# Shaping a minibinder for a Clostridial hydrophobic W protein

The target is Clostridial hydrophobic W from Collinsella intestinalis, possibly a single domain of the full protein. Its site combines short stretches of strand with neighbouring loops.

Target sequence: MNIQTHVQNIGWQTPVSDGMIAGTTGRALHVEALKLSLGPGIESGGIQVRAHVSNIGWQDWTSSMAGTTGRNLAVEAVQIRLNGAAEANYDVWYRVHSSEFGWLGWTKNGENAGSEGYARSVEALQVSITPKGASAPGSTARPFVKR

Starting binder, a helical design of 94 residues: DVERMYRALKDLSGIDYPMYEEILAHRRALRRLRRFVRRYLLPVLRYERLVERAEARGDKALAERYADRYIAAHAVAYREGRRMRAEIERLLAA

Here is the predicted structure of the unmutated complex.
Amino acid sequence: MNIQTHVQNIGWQTPVSDGMIAGTTGRALHVEALKLSLGPGIESGGIQVRAHVSNIGWQDWTSSMAGTTGRNLAVEAVQIRLNGAAEANYDVWYRVHSSEFGWLGWTKNGENAGSEGYARSVEALQVSITPKGASAPGSTARPFVKR
Amino acid sequence: DVERMYRALKDLSGIDYPMYEEILAHRRALRRLRRFVRRYLLPVLRYERLVERAEARGDKALAERYADRYIAAHAVAYREGRRMRAEIERLLAA
């Protein structure tokens, strides 16, 4: 699968593959938008993403671009889910690096990752596809923080 | 481990490898960096490891408590790391 982020002051980054870090850390640059796509070898189905955007709130589910561009609005939290045959055979795990908070725990399949009510941006994320029922890629403690 | 330490330093302070090499050659900058590592960075790494151990034992409640401490420590270390970087930049420019 591919993950691509639009990063503050940089724009669209080159897509990264499953499990790699999309976005940046240590640069205080927020993610403004993101795109996800399933790659070859995944059964027929789809992937959707939903972003909580600063000053807007939660957007609707999309299979294209989540977030905004050209508005300097940070993504603060995400939800990612699989559809169709992909959802039947795989889990989607994800975690975010939140401004000031660091890497939060892994979560999956439409659950919240990131923060709400803290005005803390997502700076980077990781997304990993696993066989349905496989163990999390890492710690699942505190994937989401709400004030 | 060394890789985890470097990633945490970069995340908390923005110090990349080239800047780190300059710091190693500058006695006052290195002393300042070492103080930050000891006081702020190591606690963040310790809580991260405690979360990992608690999860390996299946203790979800303890893992959540250590994760809360990690988040709090990381926020403090983030602010102190940016302050340290600014001080080190001045030392290196002098």

Binder helix 4 lies across target Glu100, Phe101, Gly102, Leu104, Ala141 and Arg142. Helix 3 meets the target loop around Ser139 and Thr140, while helix 1 reaches target Thr25 and His97.

All structures and binding effects here come from computational prediction, not from laboratory experiments. Each step makes one or more mutations in the binder and is compared with the baseline, the best design so far.

## Helix 4 against the target

Binder Glu64 packs against target Ala141 and Arg142, forming a salt bridge and a backbone hydrogen bond with the arginine. If only gains in predicted binding count, does E64I qualify?

It does not: predicted binding is about flat, and the baseline stays. Ile64 still rests against Arg142, but the polar contacts go, as does a hydrogen bond from binder Glu55 to target Thr140. The salt bridge seems dispensable here, perhaps because nonpolar packing compensates.

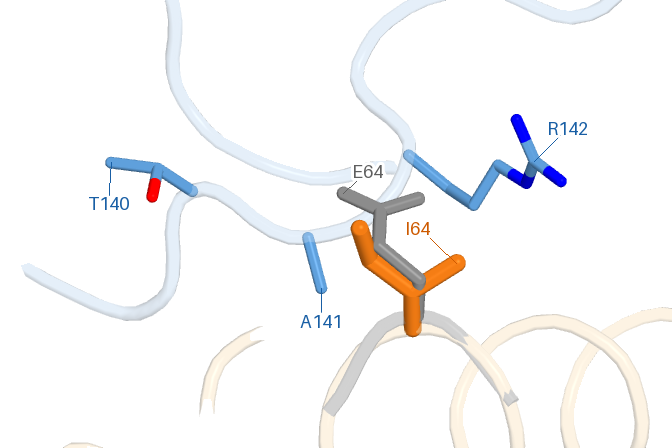
E64I beside target Thr140, Ala141 and Arg142, with the old side chain gray, the new one orange and target residues blue, as in all close-ups. Throughout, dashed lines are the polar contacts of just the one model drawn; the text counts only contacts that most of the models share.

Binder Asp68 pairs with target Arg142, and Ile71 packs against target Phe101, Leu104 and Arg142. Binder Val51 and Arg82 only graze the target. How would you characterise the effect of V51L, D68E, I71T and R82I together?

Predicted binding is severely impaired, with no reliable placement of the binder. A small, polar threonine may suit the hydrophobic patch poorly, but no single mutation can be blamed.

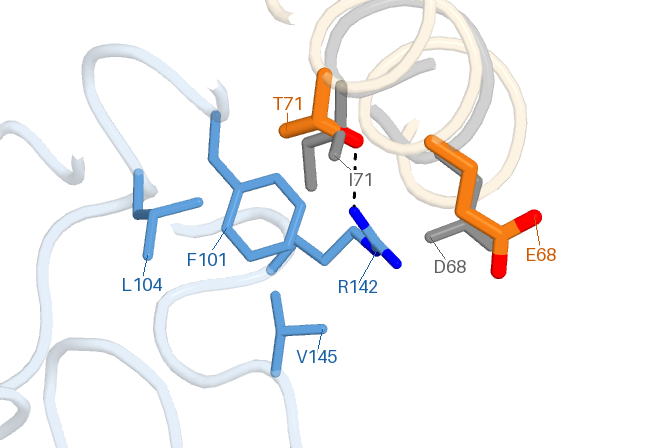
I71T and D68E with target Phe101, Leu104, Arg142 and Val145.

Binder Ala67 sits against target Ala141. Does A67V send predicted binding up, down or nowhere?

Sharply down, and no convincing complex forms in the model. Valine's branched side chain probably needs more room than this close approach allows.

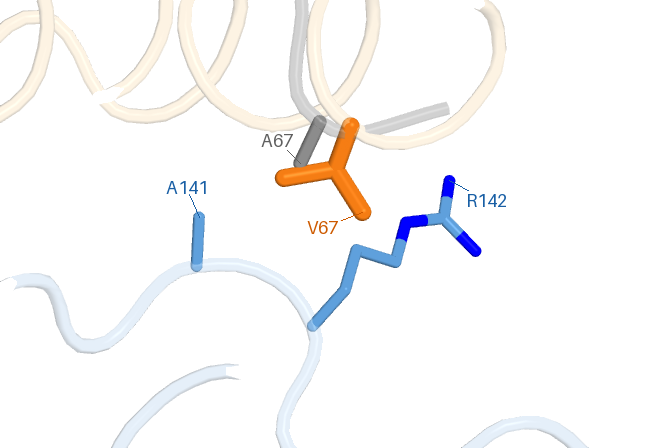
A67V next to target Ala141 and Arg142.

Binder His74 lies on target Phe101 and Gly102 and hydrogen-bonds to the Glu100 backbone, while binder Tyr78 leans on that glutamate. Binder Gly14 and Tyr70 make only glancing contact. Does the set G14N, Y70N, H74W and Y78N earn a place?

No, predicted binding falls steeply and the binder's position becomes uncertain. Tryptophan may be too bulky for the histidine's place, though the other mutations could matter as much.

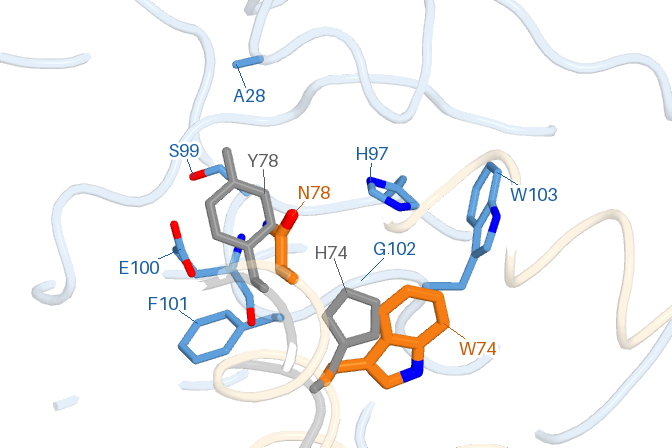
H74W and Y78N with target Ala28, His97 and Ser99 through Trp103.

Back at binder Ala67, which contacts target Ala141, what is the effect of A67L?

Predicted binding is badly impaired, again without a trustworthy arrangement. Leucine favors helices more than valine does, so their shared failure points to size as the likely problem.

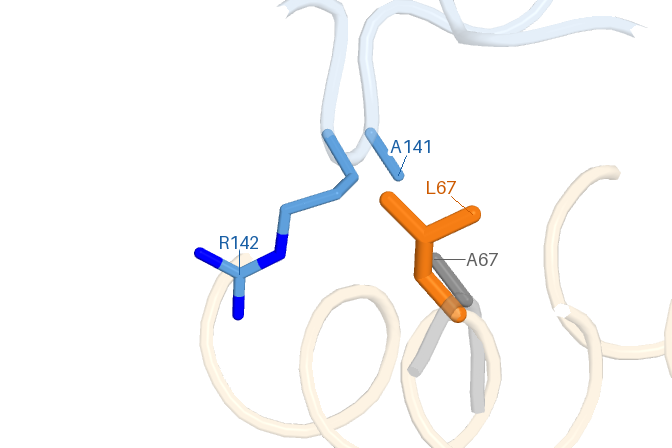
A67L laid onto the baseline's pose, near target Ala141 and Arg142.

## The rim near Thr25 and Ala141

Binder Lys10, in helix 1, brushes target Thr25 and Gly26. Up, down or flat for K10L?

Essentially flat in the prediction, so the baseline holds. Leu10 just skims Gly26, suggesting that neither charge nor hydrophobicity contributes much at this edge.

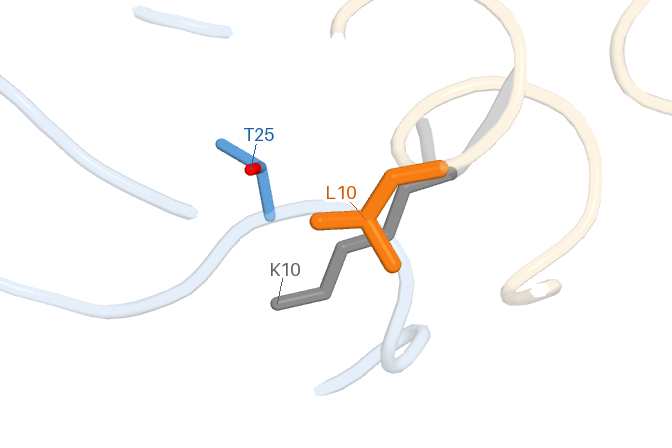
K10L near target Thr25.

Binder Ala63 is only just within reach of target Ala141. Is A63G worth keeping as an improvement?

It is not, since predicted binding hardly moves. Gly63 keeps the same faint contact, so the methyl group apparently adds little.

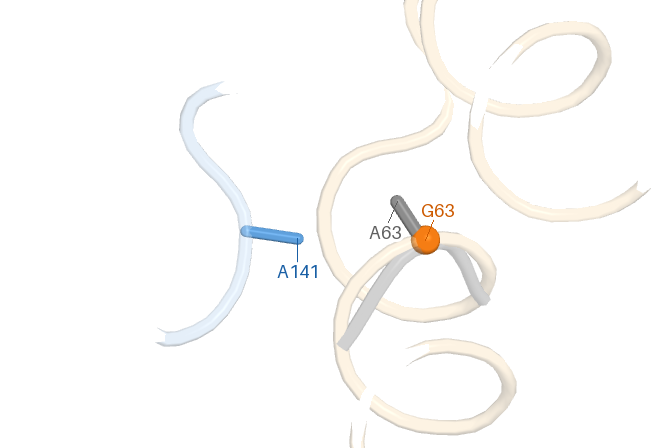
A63G beside target Ala141.

## The Phe101 patch, Glu100 and their surroundings

Binder Ile71 nestles among target Phe101, Leu104 and Arg142. How does I71M fare?

Predicted binding improves, and this becomes the baseline. Met71 keeps those partners and also reaches target Val145. Its longer, unbranched side chain probably fills the hydrophobic patch more completely.

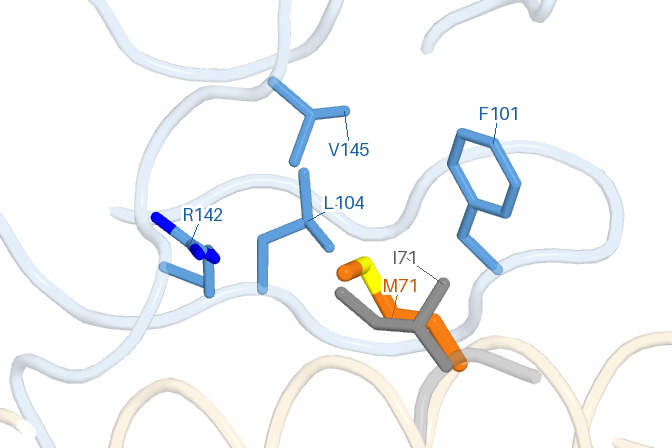
I71M among target Phe101, Leu104, Arg142 and Val145.

Binder Tyr78 rests on target Glu100. Which way does Y78A move predicted binding?

Up, and Y78A joins the baseline. Ala78 has no lasting target contact, but binder Asp11 gains a hydrogen bond to target Trp103, and the backbones of binder Asp11 and Gly14 bond to that of target Gly26. Binder Arg82 gives up its bond to Gly26, and Asp68 its packing on target Arg142. Removing the ring may let the helix 1 side settle more favorably.

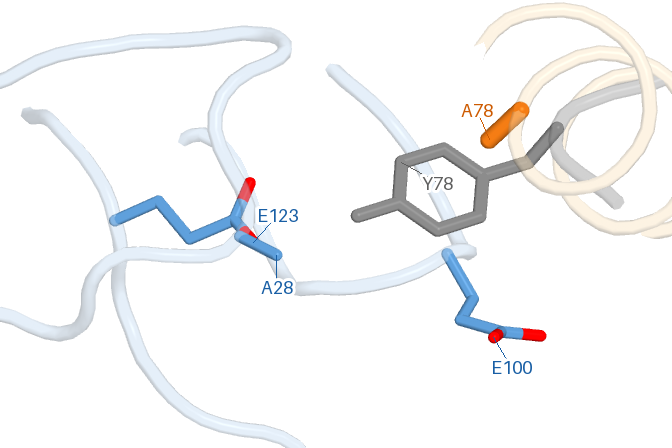
Y78A with target Ala28, Glu100 and Glu123.

Binder Met71 fills the hydrophobic patch, and Ala63 grazes target Ala141. Binder Glu64 and Arg82 form salt bridges with target Arg142 and Glu100, respectively. Does the combination A63S, E64S, M71L and R82Q make the cut?

It does not: predicted binding drops heavily, leaving no dependable complex. The set removes both of those charge pairs and shortens the side chain at 71, and these effects cannot be separated.

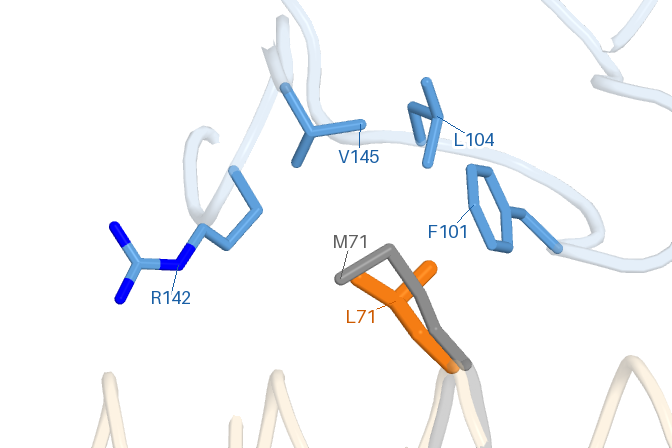
M71L laid onto the baseline's pose, with target Phe101, Leu104, Arg142 and Val145.

Binder Asp68 pairs with target Arg142, Lys10 and Val51 touch the target lightly, and Arg7 has no regular partner. How would you describe the result of R7H, K10L, V51I and D68N?

Predicted binding is greatly impaired. Asn68 offers Arg142 a hydrogen bond in place of the salt bridge, and binder Asp11 trades its bonds to target Thr25 and Trp103 for a bond to His97. Either change could be costly. K10L was neutral earlier, but the culprit remains unidentified.

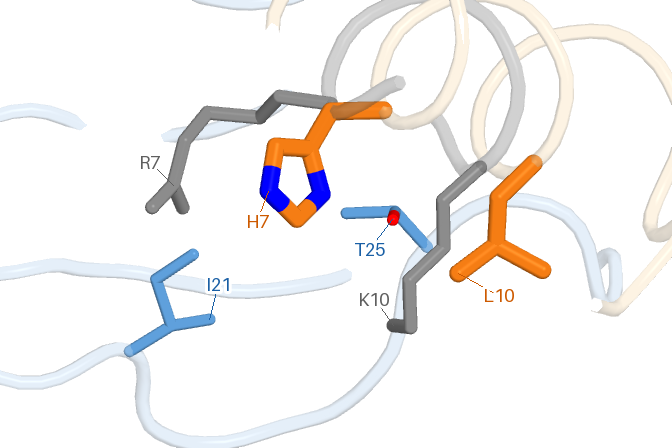
K10L and R7H near target Ile21 and Thr25.

Binder Ala75 packs against target Glu100, and their backbones share a hydrogen bond. Is A75D predicted to raise binding, lower it or leave it level?

It lowers it. Asp75 keeps those contacts and gains a salt bridge to target Arg120, but puts a negative charge beside Glu100. Binder Arg79 loses its salt bridge to that glutamate, and Asp11 its packing on target Thr25. Repulsion probably outweighs the new pairing.

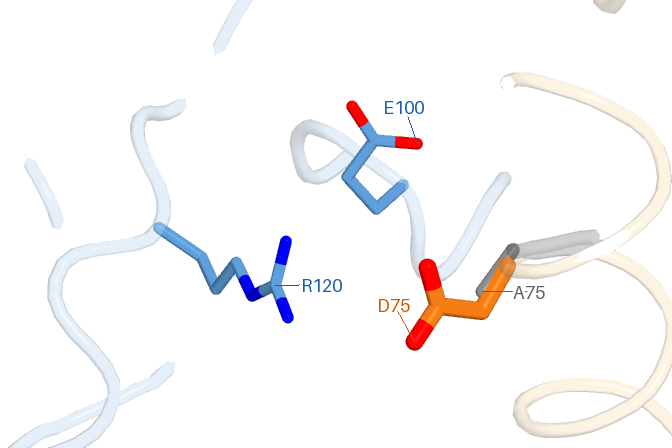
A75D with target Glu100 and Arg120.

## The binder's outer positions and the loop from Thr140 to Arg142

Binder Tyr6, Glu22, His26 and Glu80 have no consistent contact with the target. Do Y6F, E22R, H26N and E80A qualify as a gain?

They do: predicted binding rises, and all four enter the baseline. None of the new residues engages the target, although binder His74 now packs against target Glu100. The contacts do not really explain the gain, which belongs to the group as a whole.

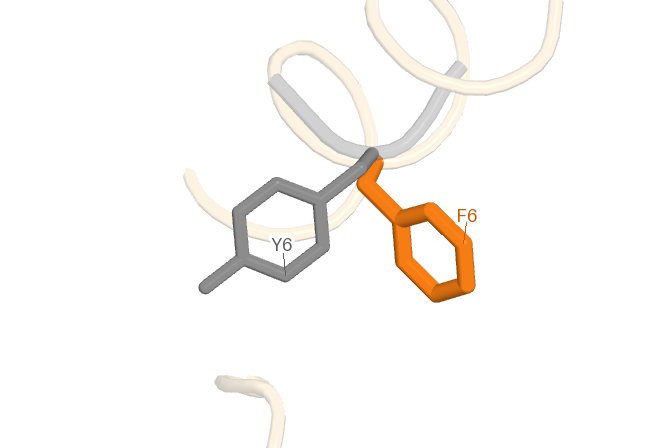
Y6F, with no target residue close enough to be drawn.

Binder Lys60 hydrogen-bonds to target Thr140, and Arg79 pairs with target Glu100. Binder Tyr70 lies on target Gly102 and bonds to the Trp103 backbone, while Lys10 remains marginal. What comes of K10N, K60E, Y70F and R79M?

Predicted binding is strongly impaired, and the model finds no secure way to seat the binder. Losing the lysine's amino group, the tyrosine's hydroxyl and the arginine's charge together plausibly removes too much polar support.

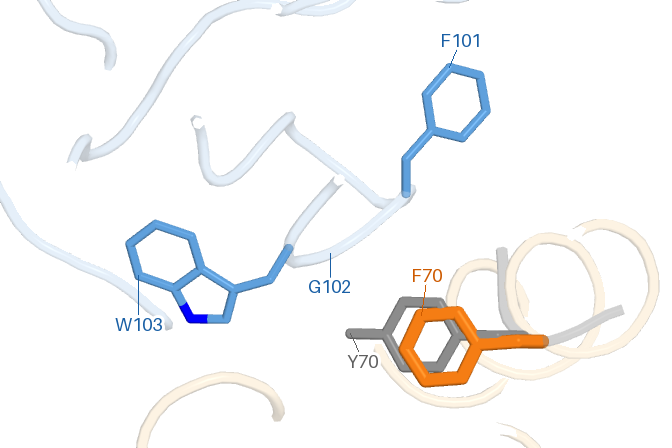
Y70F laid onto the baseline's pose, beside target Phe101, Gly102 and Trp103.

Binder Lys60 bonds to both the side chain and backbone of target Thr140. Up, down or flat for K60E alone?

Down in the prediction, though less than with the whole group. Glu60 loses steady contact with the target, and binder Ala67 no longer packs on target Ala141. Glutamate cannot donate hydrogen bonds as lysine does, which probably loosens the hold on this loop.

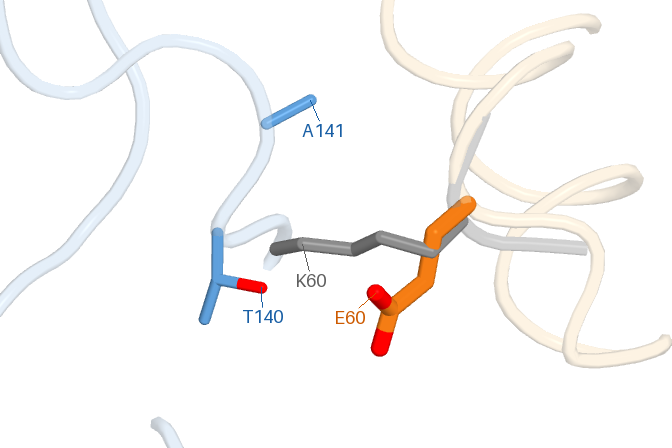
K60E near target Thr140 and Ala141.

Binder Glu64 packs against target Arg142 and forms a salt bridge with it. Does E64K clear the bar for improvement?

No, predicted binding falls sharply. Lys64 still touches Arg142 but brings like charges together. Binder Met71 loses its packing on Arg142, and His74 loses its packing on target Glu100 and its bond to the Gly102 backbone. Since isoleucine was tolerated in the starting design, repulsion is a likelier cause than the missing salt bridge.

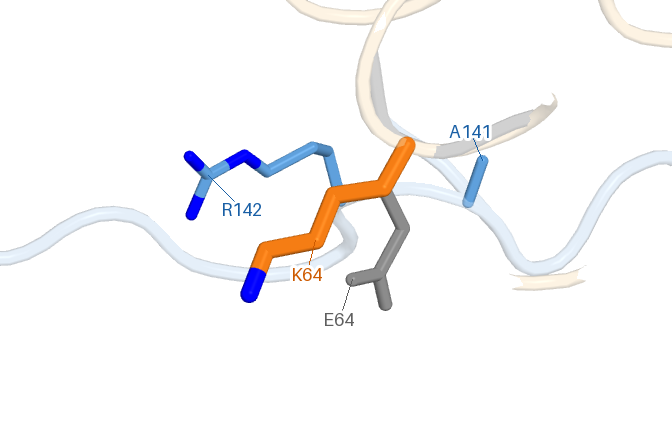
E64K beside target Ala141 and Arg142.

## The whole interface

The best design carries Y6F, E22R, H26N, I71M, Y78A and E80A. Its predicted binding is far better than the starting design's, and its interface is modelled with confidence.

Final sequence: DVERMFRALKDLSGIDYPMYERILANRRALRRLRRFVRRYLLPVLRYERLVERAEARGDKALAERYADRYMAAHAVAARAGRRMRAEIERLLAA

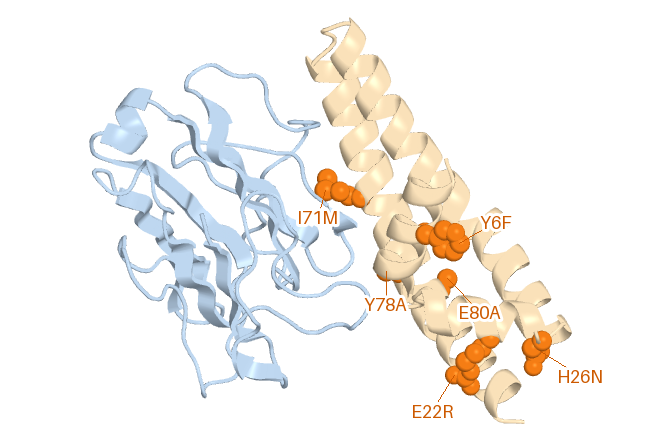
The final complex, with the target pale blue, the binder pale orange and side chains that differ from the start as orange spheres.

The predictions favor a long, flexible hydrophobic side chain at binder position 71, with methionine spanning target Phe101, Leu104, Arg142 and Val145. They favor alanine at 67, tight against target Ala141, alanine over tyrosine at 78, and lysine at 60 to bond with target Thr140.

Around this core, the favored design matches the target's charges: binder Glu64 and Asp68 face Arg142, while binder Arg79 and Arg82 face Glu100. Binder Asp11, Glu55, Tyr70, His74 and Ala75 add hydrogen bonds. Many of these positions were changed only in groups or not at all, so their individual weight is uncertain.

The predictions argue against bulk at 67, positive charge at 64, and negative charge at 60 or 75. Binder positions 10 and 63 appear more forgiving.